# An antibody Fv at the surface of a DUF3791 protein

The starting design was an antibody Fv placed against a largely helical site on a bacterial DUF3791 domain-containing protein. All structures and outcomes were computed, each effect coming from a comparison of predicted interfaces rather than from measurement.

Target sequence: MSKEGNFLVYCIEKYKSAKHLTGKQVSELFSQYNVWDYIYSCFEALHTTGDNYIVEDIDLYIEARQQQTIA

Starting design: VH: QVQLQESGPGLVKPSETLSLTCTVSGGSISSSGIIWTWIRQSPGKGLEWIGHIIVGLGTVYNPSLKSRLTISIDTSKTQFSLKLSSVTAADTAIYYCVRREGNRGSHIWGQGTMVTVSS VL: DIQMTQSPSSLSASVGDRVTITCQASQDIYNLLNWYQQKPGKAPKLLIYDASNLQTGVPSRFSGSGSGTDFTFTISSLQPEDIATYFCQHALLLRVAFGGGTKVEIK

Predicted complex (target, then binder):
Amino acid sequence: MSKEGNFLVYCIEKYKSAKHLTGKQVSELFSQYNVWDYIYSCFEALHTTGDNYIVEDIDLYIEARQQQTIA
Amino acid sequence: QVQLQESGPGLVKPSETLSLTCTVSGGSISSSGIIWTWIRQSPGKGLEWIGHIIVGLGTVYNPSLKSRLTISIDTSKTQFSLKLSSVTAADTAIYYCVRREGNRGSHIWGQGTMVTVSS
Amino acid sequence: DIQMTQSPSSLSASVGDRVTITCQASQDIYNLLNWYQQKPGKAPKLLIYDASNLQTGVPSRFSGSGSGTDFTFTISSLQPEDIATYFCQHALLLRVAFGGGTKVEIK
């Protein structure tokens, strides 16, 4: 598994834990709002940060996408 | 060598829509992972991030502006643009377009264009 | 959201002096802080990225240090061409915040 793939798994686990969600719920949420591609794009900077920063950043991304998706 | 140039009207009336275009030369605008950004600088308020468009991922807006803001990209013209509706004097600023490549230090700024909101 | 507090807002120094500017983040931003130089009528120019990395072509008298919430930008020996306003910036894809700037002048 690539460094990017390993980091994706790490992000899922941290987001799960922070939000008290199941892996299925997180996977569905990330797919709905294209979070996978976002994390790939941020890999170089985001993987050098910590859990709270990562979770907050993903929250902000999802929030921005929700506002664009819901009309 | 990539270069960015802002263009649009320098004067916009209150309540109308500010519309700016950034023309990208010396490179492609369609590469994934490139963050196409608008930033403005007002007298006395400093630098303020407006929003991004990222090819394949969509747009991200500053929450304070998002209700009035549209950022779009035209890959065939190698351009990305900004529309800000319902402008007031508070929107008077120098507007910059910026190319960012992830979070590394390769940030390329346009020259900036002054936009004045006045009757 | 993330706020950057930059100090001082202005300073005057003599040619050859060591100049120090600081930036403080409202939360841990790790090393994700850049330093820009802006001369009158020009767009900002990146000098330092990720706290301490010197951008290509930038003179070695410029340096940056820090991580977490406290960051320092230093000009080891001020030159006449360094008259400018300097800004710190935290940036990741979504979180972009600028410091208020430091105007540097020669005595």

Heavy- and light-chain residues are marked H: and L: and numbered sequentially along each chain, while target residues have no prefix. CDR-L3 lay across Tyr38, Cys42, Tyr53, Leu60 and Tyr61 and reached the acidic pair Glu56 and Asp57. CDR-L1 met the loop at Thr49 and Gly50, CDR-H2 reached Asp37, Tyr38, Tyr61, Arg65 and Gln68, and CDR-H3 touched Ala45. Each variant was compared with its parent, the best design up to that point.

## CDR-H2, CDR-L3 and the target helices

Once threonine stood in place of H:Gly56, tyrosine in place of H:Asn103 and lysine in place of L:Leu94, the binder was predicted to grip more loosely than the parent. The glycine had grazed Asn34, the asparagine had rested on Ala45, and the leucine had packed against Tyr38, Leu60 and Tyr61. No reliable pose emerged, and this variant alone could not apportion the loss.

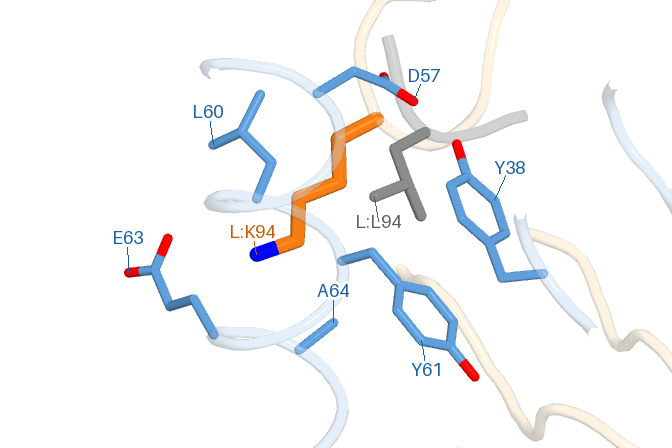
Lysine in place of L:Leu94 near Tyr38, Leu60 and Tyr61, with the old side chain gray, the new one orange and target residues blue. Throughout, dashed lines are the polar contacts of just the one model drawn; the discussion ignores those that don't recur across predictions.

With lysine in place of H:Leu57, in CDR-H2, predicted binding came out weaker. The leucine had packed on Asp37 and Tyr38 while its backbone hydrogen-bonded to Tyr61 and Arg65. The variant could not be placed confidently, suggesting that a possible charge pair with Asp37 was no substitute for leucine's packing.

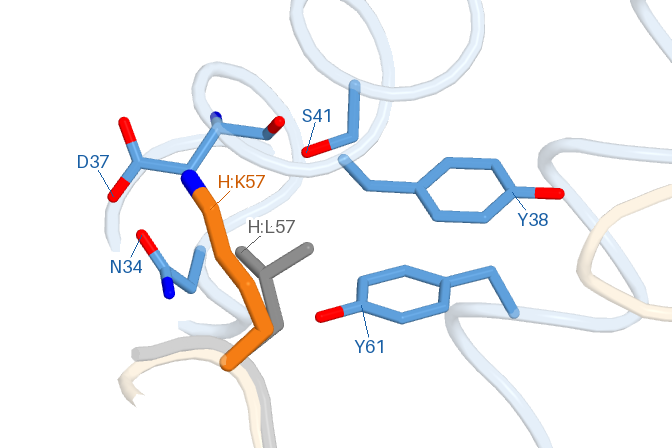
Lysine in place of H:Leu57, overlaid on the parent's pose near Asp37, Tyr38 and Tyr61.

The variant with tryptophan in place of H:Leu57, histidine in place of H:Arg104 and lysine in place of L:Leu92 was predicted to bind worse and was dropped. The arginine had only brushed Glu44, whereas L:Leu92 had packed on Tyr53. The indole may have been too bulky beside Tyr38, but an uncertain pose and simultaneous changes left the cause open.

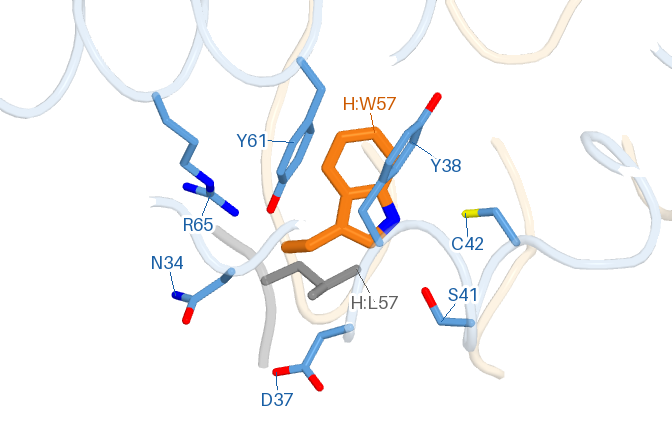
Tryptophan in place of H:Leu57 near Asp37, Tyr38, Tyr61 and Arg65.

The binder with phenylalanine in place of H:Val60, valine in place of L:Leu32 and isoleucine in place of L:Leu93 roughly matched the parent in predicted binding and was not retained. The phenylalanine packed on Tyr61 and Ala64, where valine had scarcely reached Ala64, and the isoleucine preserved contact with Tyr38 and Cys42. However, the shorter L:Val32 let go of Ala45 and Tyr53, and L:Tyr30 lost its hydrogen bond to the Gly50 backbone. Gains and losses may have cancelled.

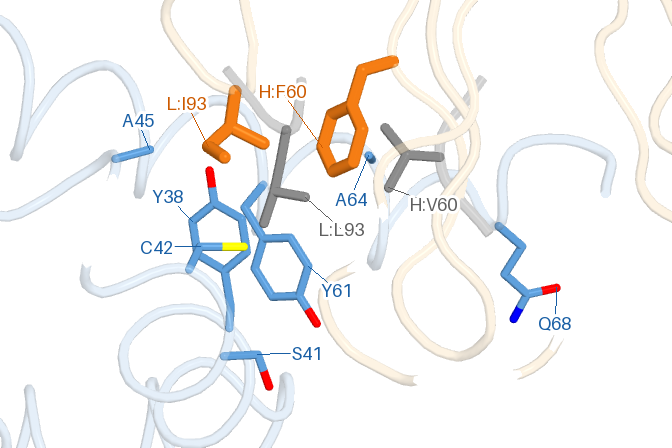
Isoleucine in place of L:Leu93 and phenylalanine in place of H:Val60, with Tyr38, Cys42, Tyr61 and Ala64.

Once tryptophan was put in place of L:Arg95, the modelled grip loosened. This CDR-L3 arginine had formed salt bridges with Glu56 and Asp57, hydrogen-bonded to the Tyr53 backbone and packed along Tyr53 and Leu60. The variant had no dependable pose, plausibly because a neutral ring could not pair with the acids.

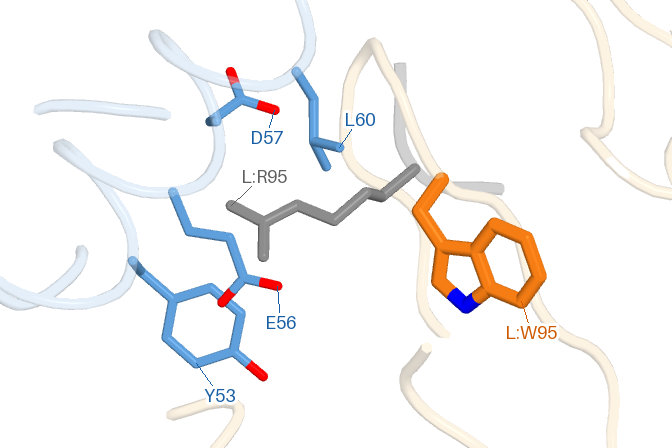
Tryptophan in place of L:Arg95 beside Tyr53, Glu56, Asp57 and Leu60.

With lysine in place of L:Leu94, now on its own, computed binding came out weaker, and the pose was again unresolved. This replacement was thus sufficient for a loss, probably because the nonpolar patch of Tyr38, Leu60 and Tyr61 accommodated a charge poorly.

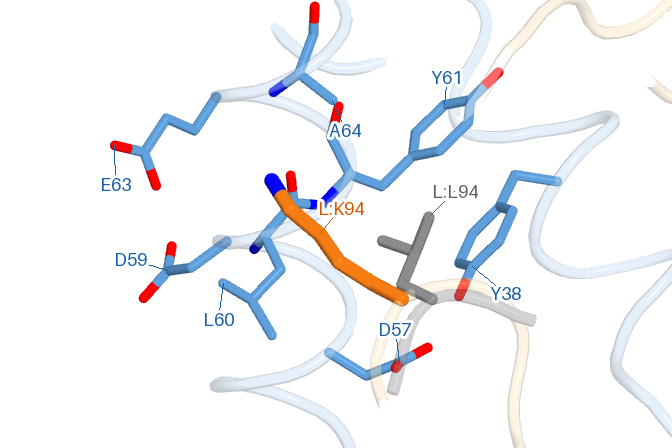
Lysine in place of L:Leu94, overlaid on the parent's pose near Tyr38, Leu60 and Tyr61.

## The light chain around Thr49 and Tyr53

The variant with lysine in place of L:Leu32, in CDR-L1, was predicted to bind better and became the parent. The leucine had packed on Ala45 and Tyr53, whereas the lysine lay against Thr49 and hydrogen-bonded to its backbone. The backbones of L:Ile29 and L:Leu94 gained hydrogen bonds to Tyr53 and Asp57, respectively, although L:Tyr30 released Thr49 and Gly50. A long hydrogen-bond donor seemed to suit the loop's exposed backbone.

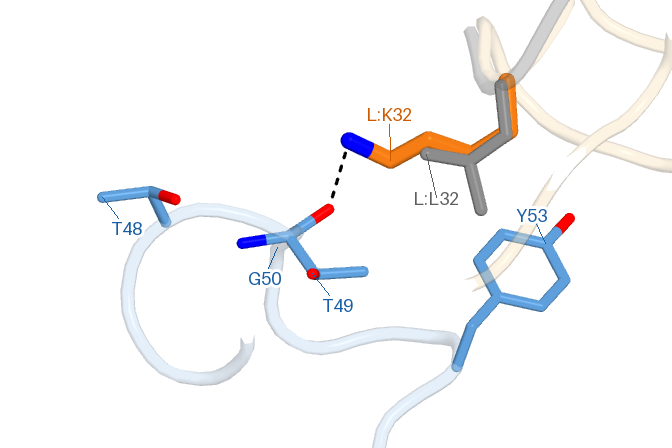
Lysine in place of L:Leu32 near Thr48, Thr49, Gly50 and Tyr53, with the earlier binder overlaid on the variant's pose.

The binder with asparagine in place of L:Leu92 fell far below this parent in predicted binding. The leucine had been packing on Tyr53 and Glu56, and no trustworthy pose was found without it. In this arrangement, a small amide apparently could not make up for that packing.

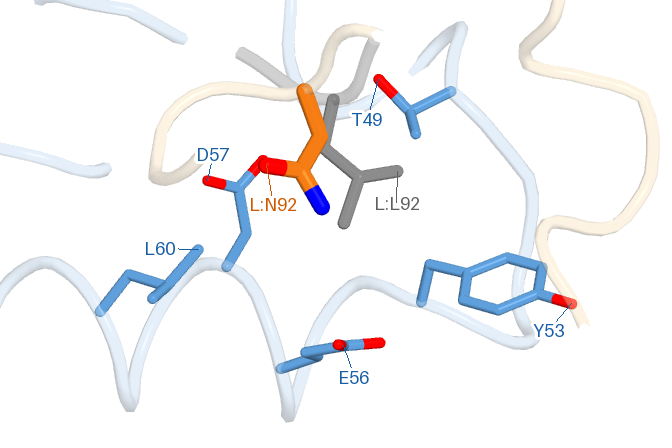
Asparagine in place of L:Leu92, overlaid on the parent's pose near Tyr53 and Glu56.

## The heavy-chain margin

Once lysine stood in place of H:Thr59, the binder was expected to grip more loosely. The threonine had hydrogen-bonded to Gln68, and its backbone to Arg65 and Gln68, but the lysine merely skimmed Ala64 and Thr69. The pose shifted, and H:Leu57 lost contact with Asp37 and its hydrogen bond to Arg65. New bonds from L:His90 and L:Arg95 to Tyr53 apparently did not offset the loosening of CDR-H2.

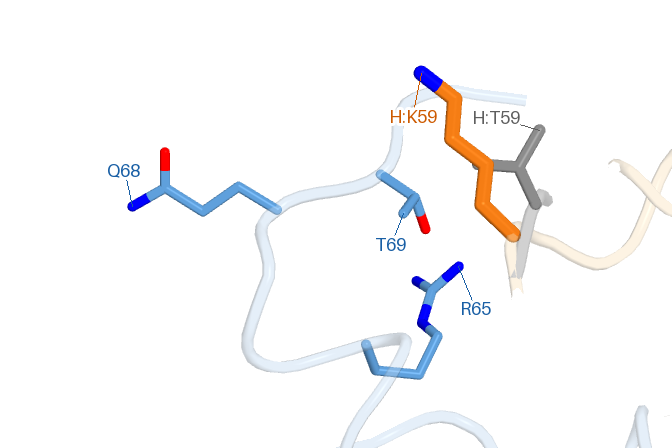
Lysine in place of H:Thr59 near Arg65, Gln68 and Thr69.

With methionine in place of H:Ile35, in CDR-H1, predicted binding came out about equal, and the parent stayed. The isoleucine had hardly reached Cys42, and the methionine made no persistent contact. Other contacts were both gained and lost, consistent with a peripheral position.

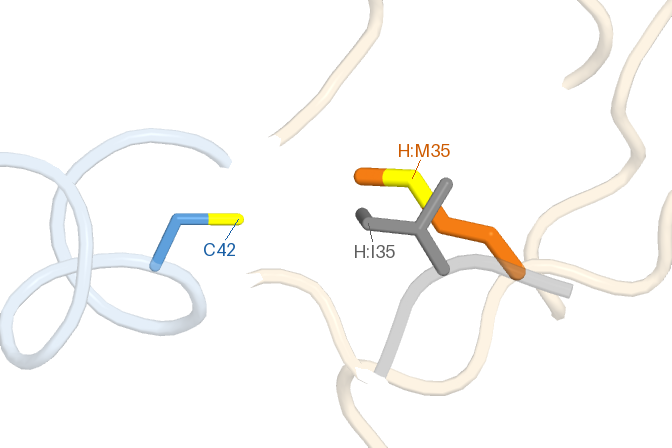
Methionine in place of H:Ile35 near Cys42.

The variant with asparagine in place of H:Val60 brought neither gain nor loss in predicted binding and was set aside. Packing on Ala64 gave way to glancing contact with Ala64 and Arg65. L:Tyr30 recovered Thr49 and Gly50, while H:Leu57 lost its packing on Tyr61 and L:Leu93 on Tyr38. As the earlier phenylalanine had hinted, this position seemed permissive.

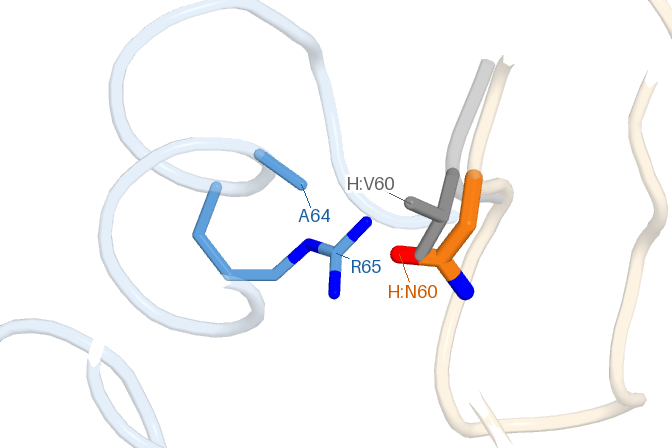
Asparagine in place of H:Val60 near Ala64 and Arg65.

## The loops of both chains across the site

The binder with asparagine in place of H:Ser32, arginine in place of L:Tyr30 and glutamine in place of L:Leu94 greatly underperformed the parent in the prediction. The serine had only grazed Ser41, but the tyrosine had packed on Tyr53 and the leucine on Tyr38, Leu60 and Tyr61. No credible pose remained. Polarity at L:94 was a plausible contributor, given the lysine result, though it was not isolated here.

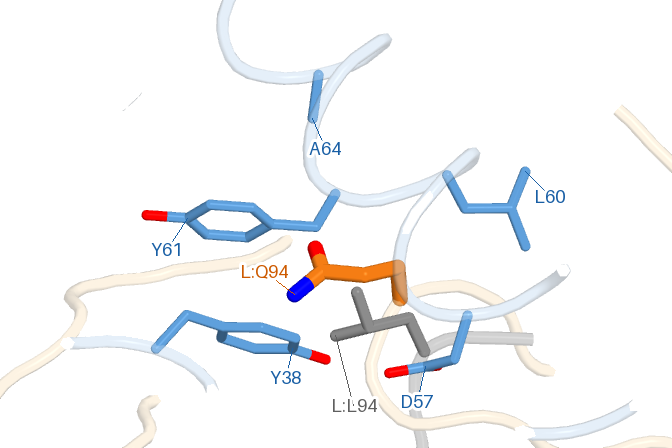
Glutamine in place of L:Leu94 near Tyr38, Leu60 and Tyr61.

Once alanine stood in place of H:Gly58, isoleucine in place of H:Gly102 and glycine in place of H:Asn103, the modelled grip tightened, and all three were carried forward. The original residues had made only marginal contact in the parent. Now H:Ala58 packed on Tyr61 and H:Ile102, in CDR-H3, on Cys42, while H:Gly103 made no lasting contact. The pose shifted, restoring L:Tyr30 to Thr49 and Gly50 at some cost to the contacts of H:Leu57 and H:Thr59. Added nonpolar packing may explain the gain, but no single replacement could be credited.

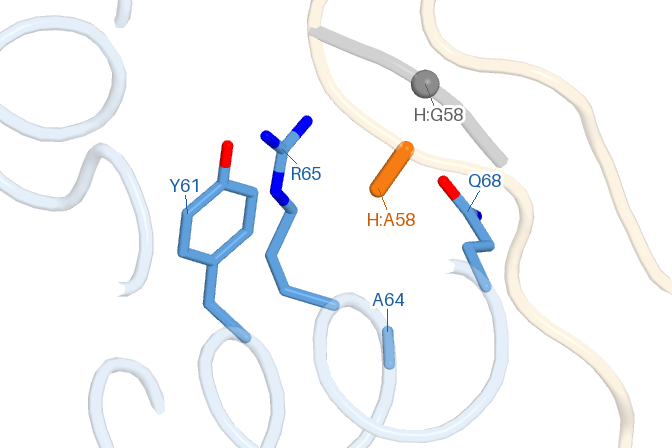
Alanine in place of H:Gly58 near Tyr61, Ala64, Arg65 and Gln68.

With asparagine in place of L:Leu92, tried again on this new parent, predicted binding came out stronger, and the replacement was kept. The leucine now lay against Ala45 and Tyr53 rather than Tyr53 and Glu56, and the asparagine hydrogen-bonded to the Ala45 backbone. The shifted pose had probably brought that partner within reach, which would explain why the same replacement had opposite effects.

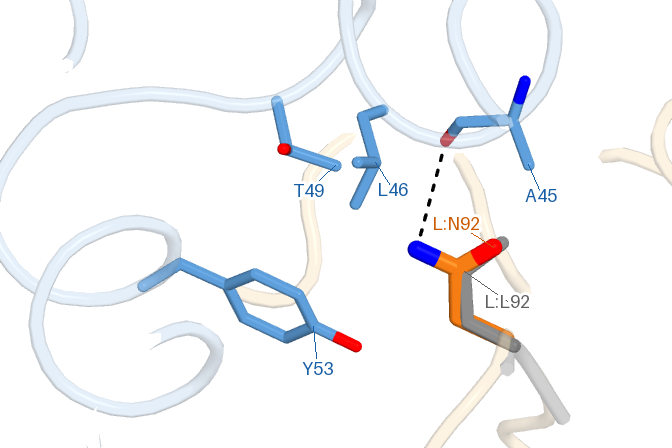
Asparagine in place of L:Leu92 near Ala45, Leu46, Thr49 and Tyr53.

The variant with lysine in place of L:Arg95 was predicted to bind far worse and was discarded. Only packing on Leu60 survived. Both salt bridges and the Tyr53 contacts disappeared, as did the bond from L:Asn92 to Ala45. Positive charge alone was evidently insufficient, presumably because arginine's broad guanidinium group could engage several partners at once.

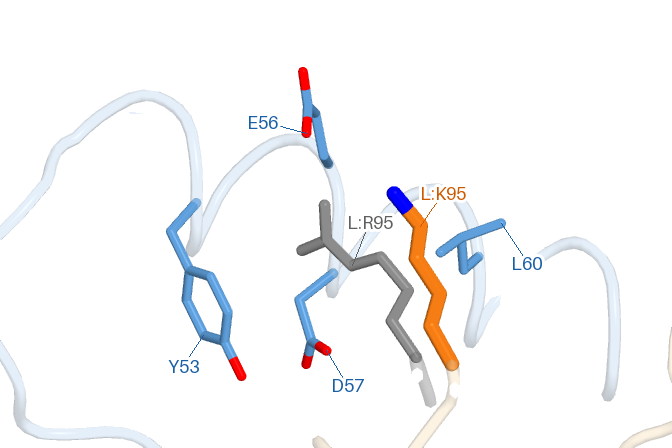
Lysine in place of L:Arg95 beside Tyr53, Glu56, Asp57 and Leu60.

## The assembled interface

The best design carried H:Ala58, H:Ile102, H:Gly103, L:Lys32 and L:Asn92. It was predicted to bind far better than the starting design, with a confidently modelled interface.

Final design: VH: QVQLQESGPGLVKPSETLSLTCTVSGGSISSSGIIWTWIRQSPGKGLEWIGHIIVGLATVYNPSLKSRLTISIDTSKTQFSLKLSSVTAADTAIYYCVRREIGRGSHIWGQGTMVTVSS VL: DIQMTQSPSSLSASVGDRVTITCQASQDIYNKLNWYQQKPGKAPKLLIYDASNLQTGVPSRFSGSGSGTDFTFTISSLQPEDIATYFCQHANLLRVAFGGGTKVEIK

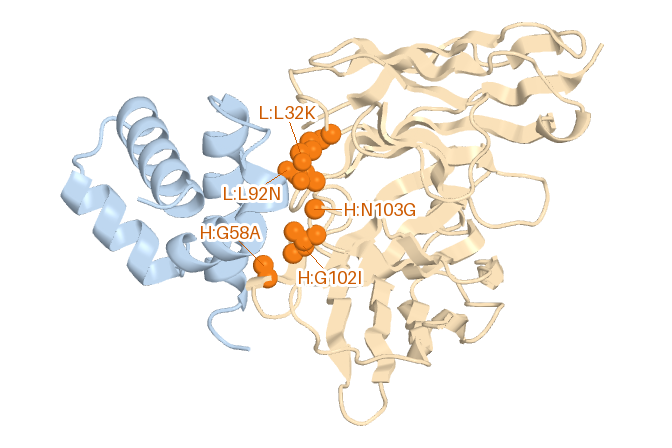
The final complex, with the target pale blue, the binder pale orange and side chains that differ from the start as orange spheres.

The predictions favored an interface anchored by arginine at L:95, against Glu56, Asp57 and Tyr53, and by leucines at L:94 and H:57, against the nonpolar surface around Tyr38. Aliphatic side chains at L:93 and H:102 covered Cys42, alanine at H:58 met Tyr61, and threonine at H:59 held CDR-H2 near Gln68. Around Ala45 and the Thr48 to Gly50 loop, they favored hydrogen-bond donors alongside L:Tyr30: lysine at L:32 and, only with the remodelled heavy-chain loops, asparagine at L:92. They disfavored lysine at H:57, H:59 and L:94, and both lysine and tryptophan at L:95, while the replacements tried at H:35 and H:60 offered no clear gain.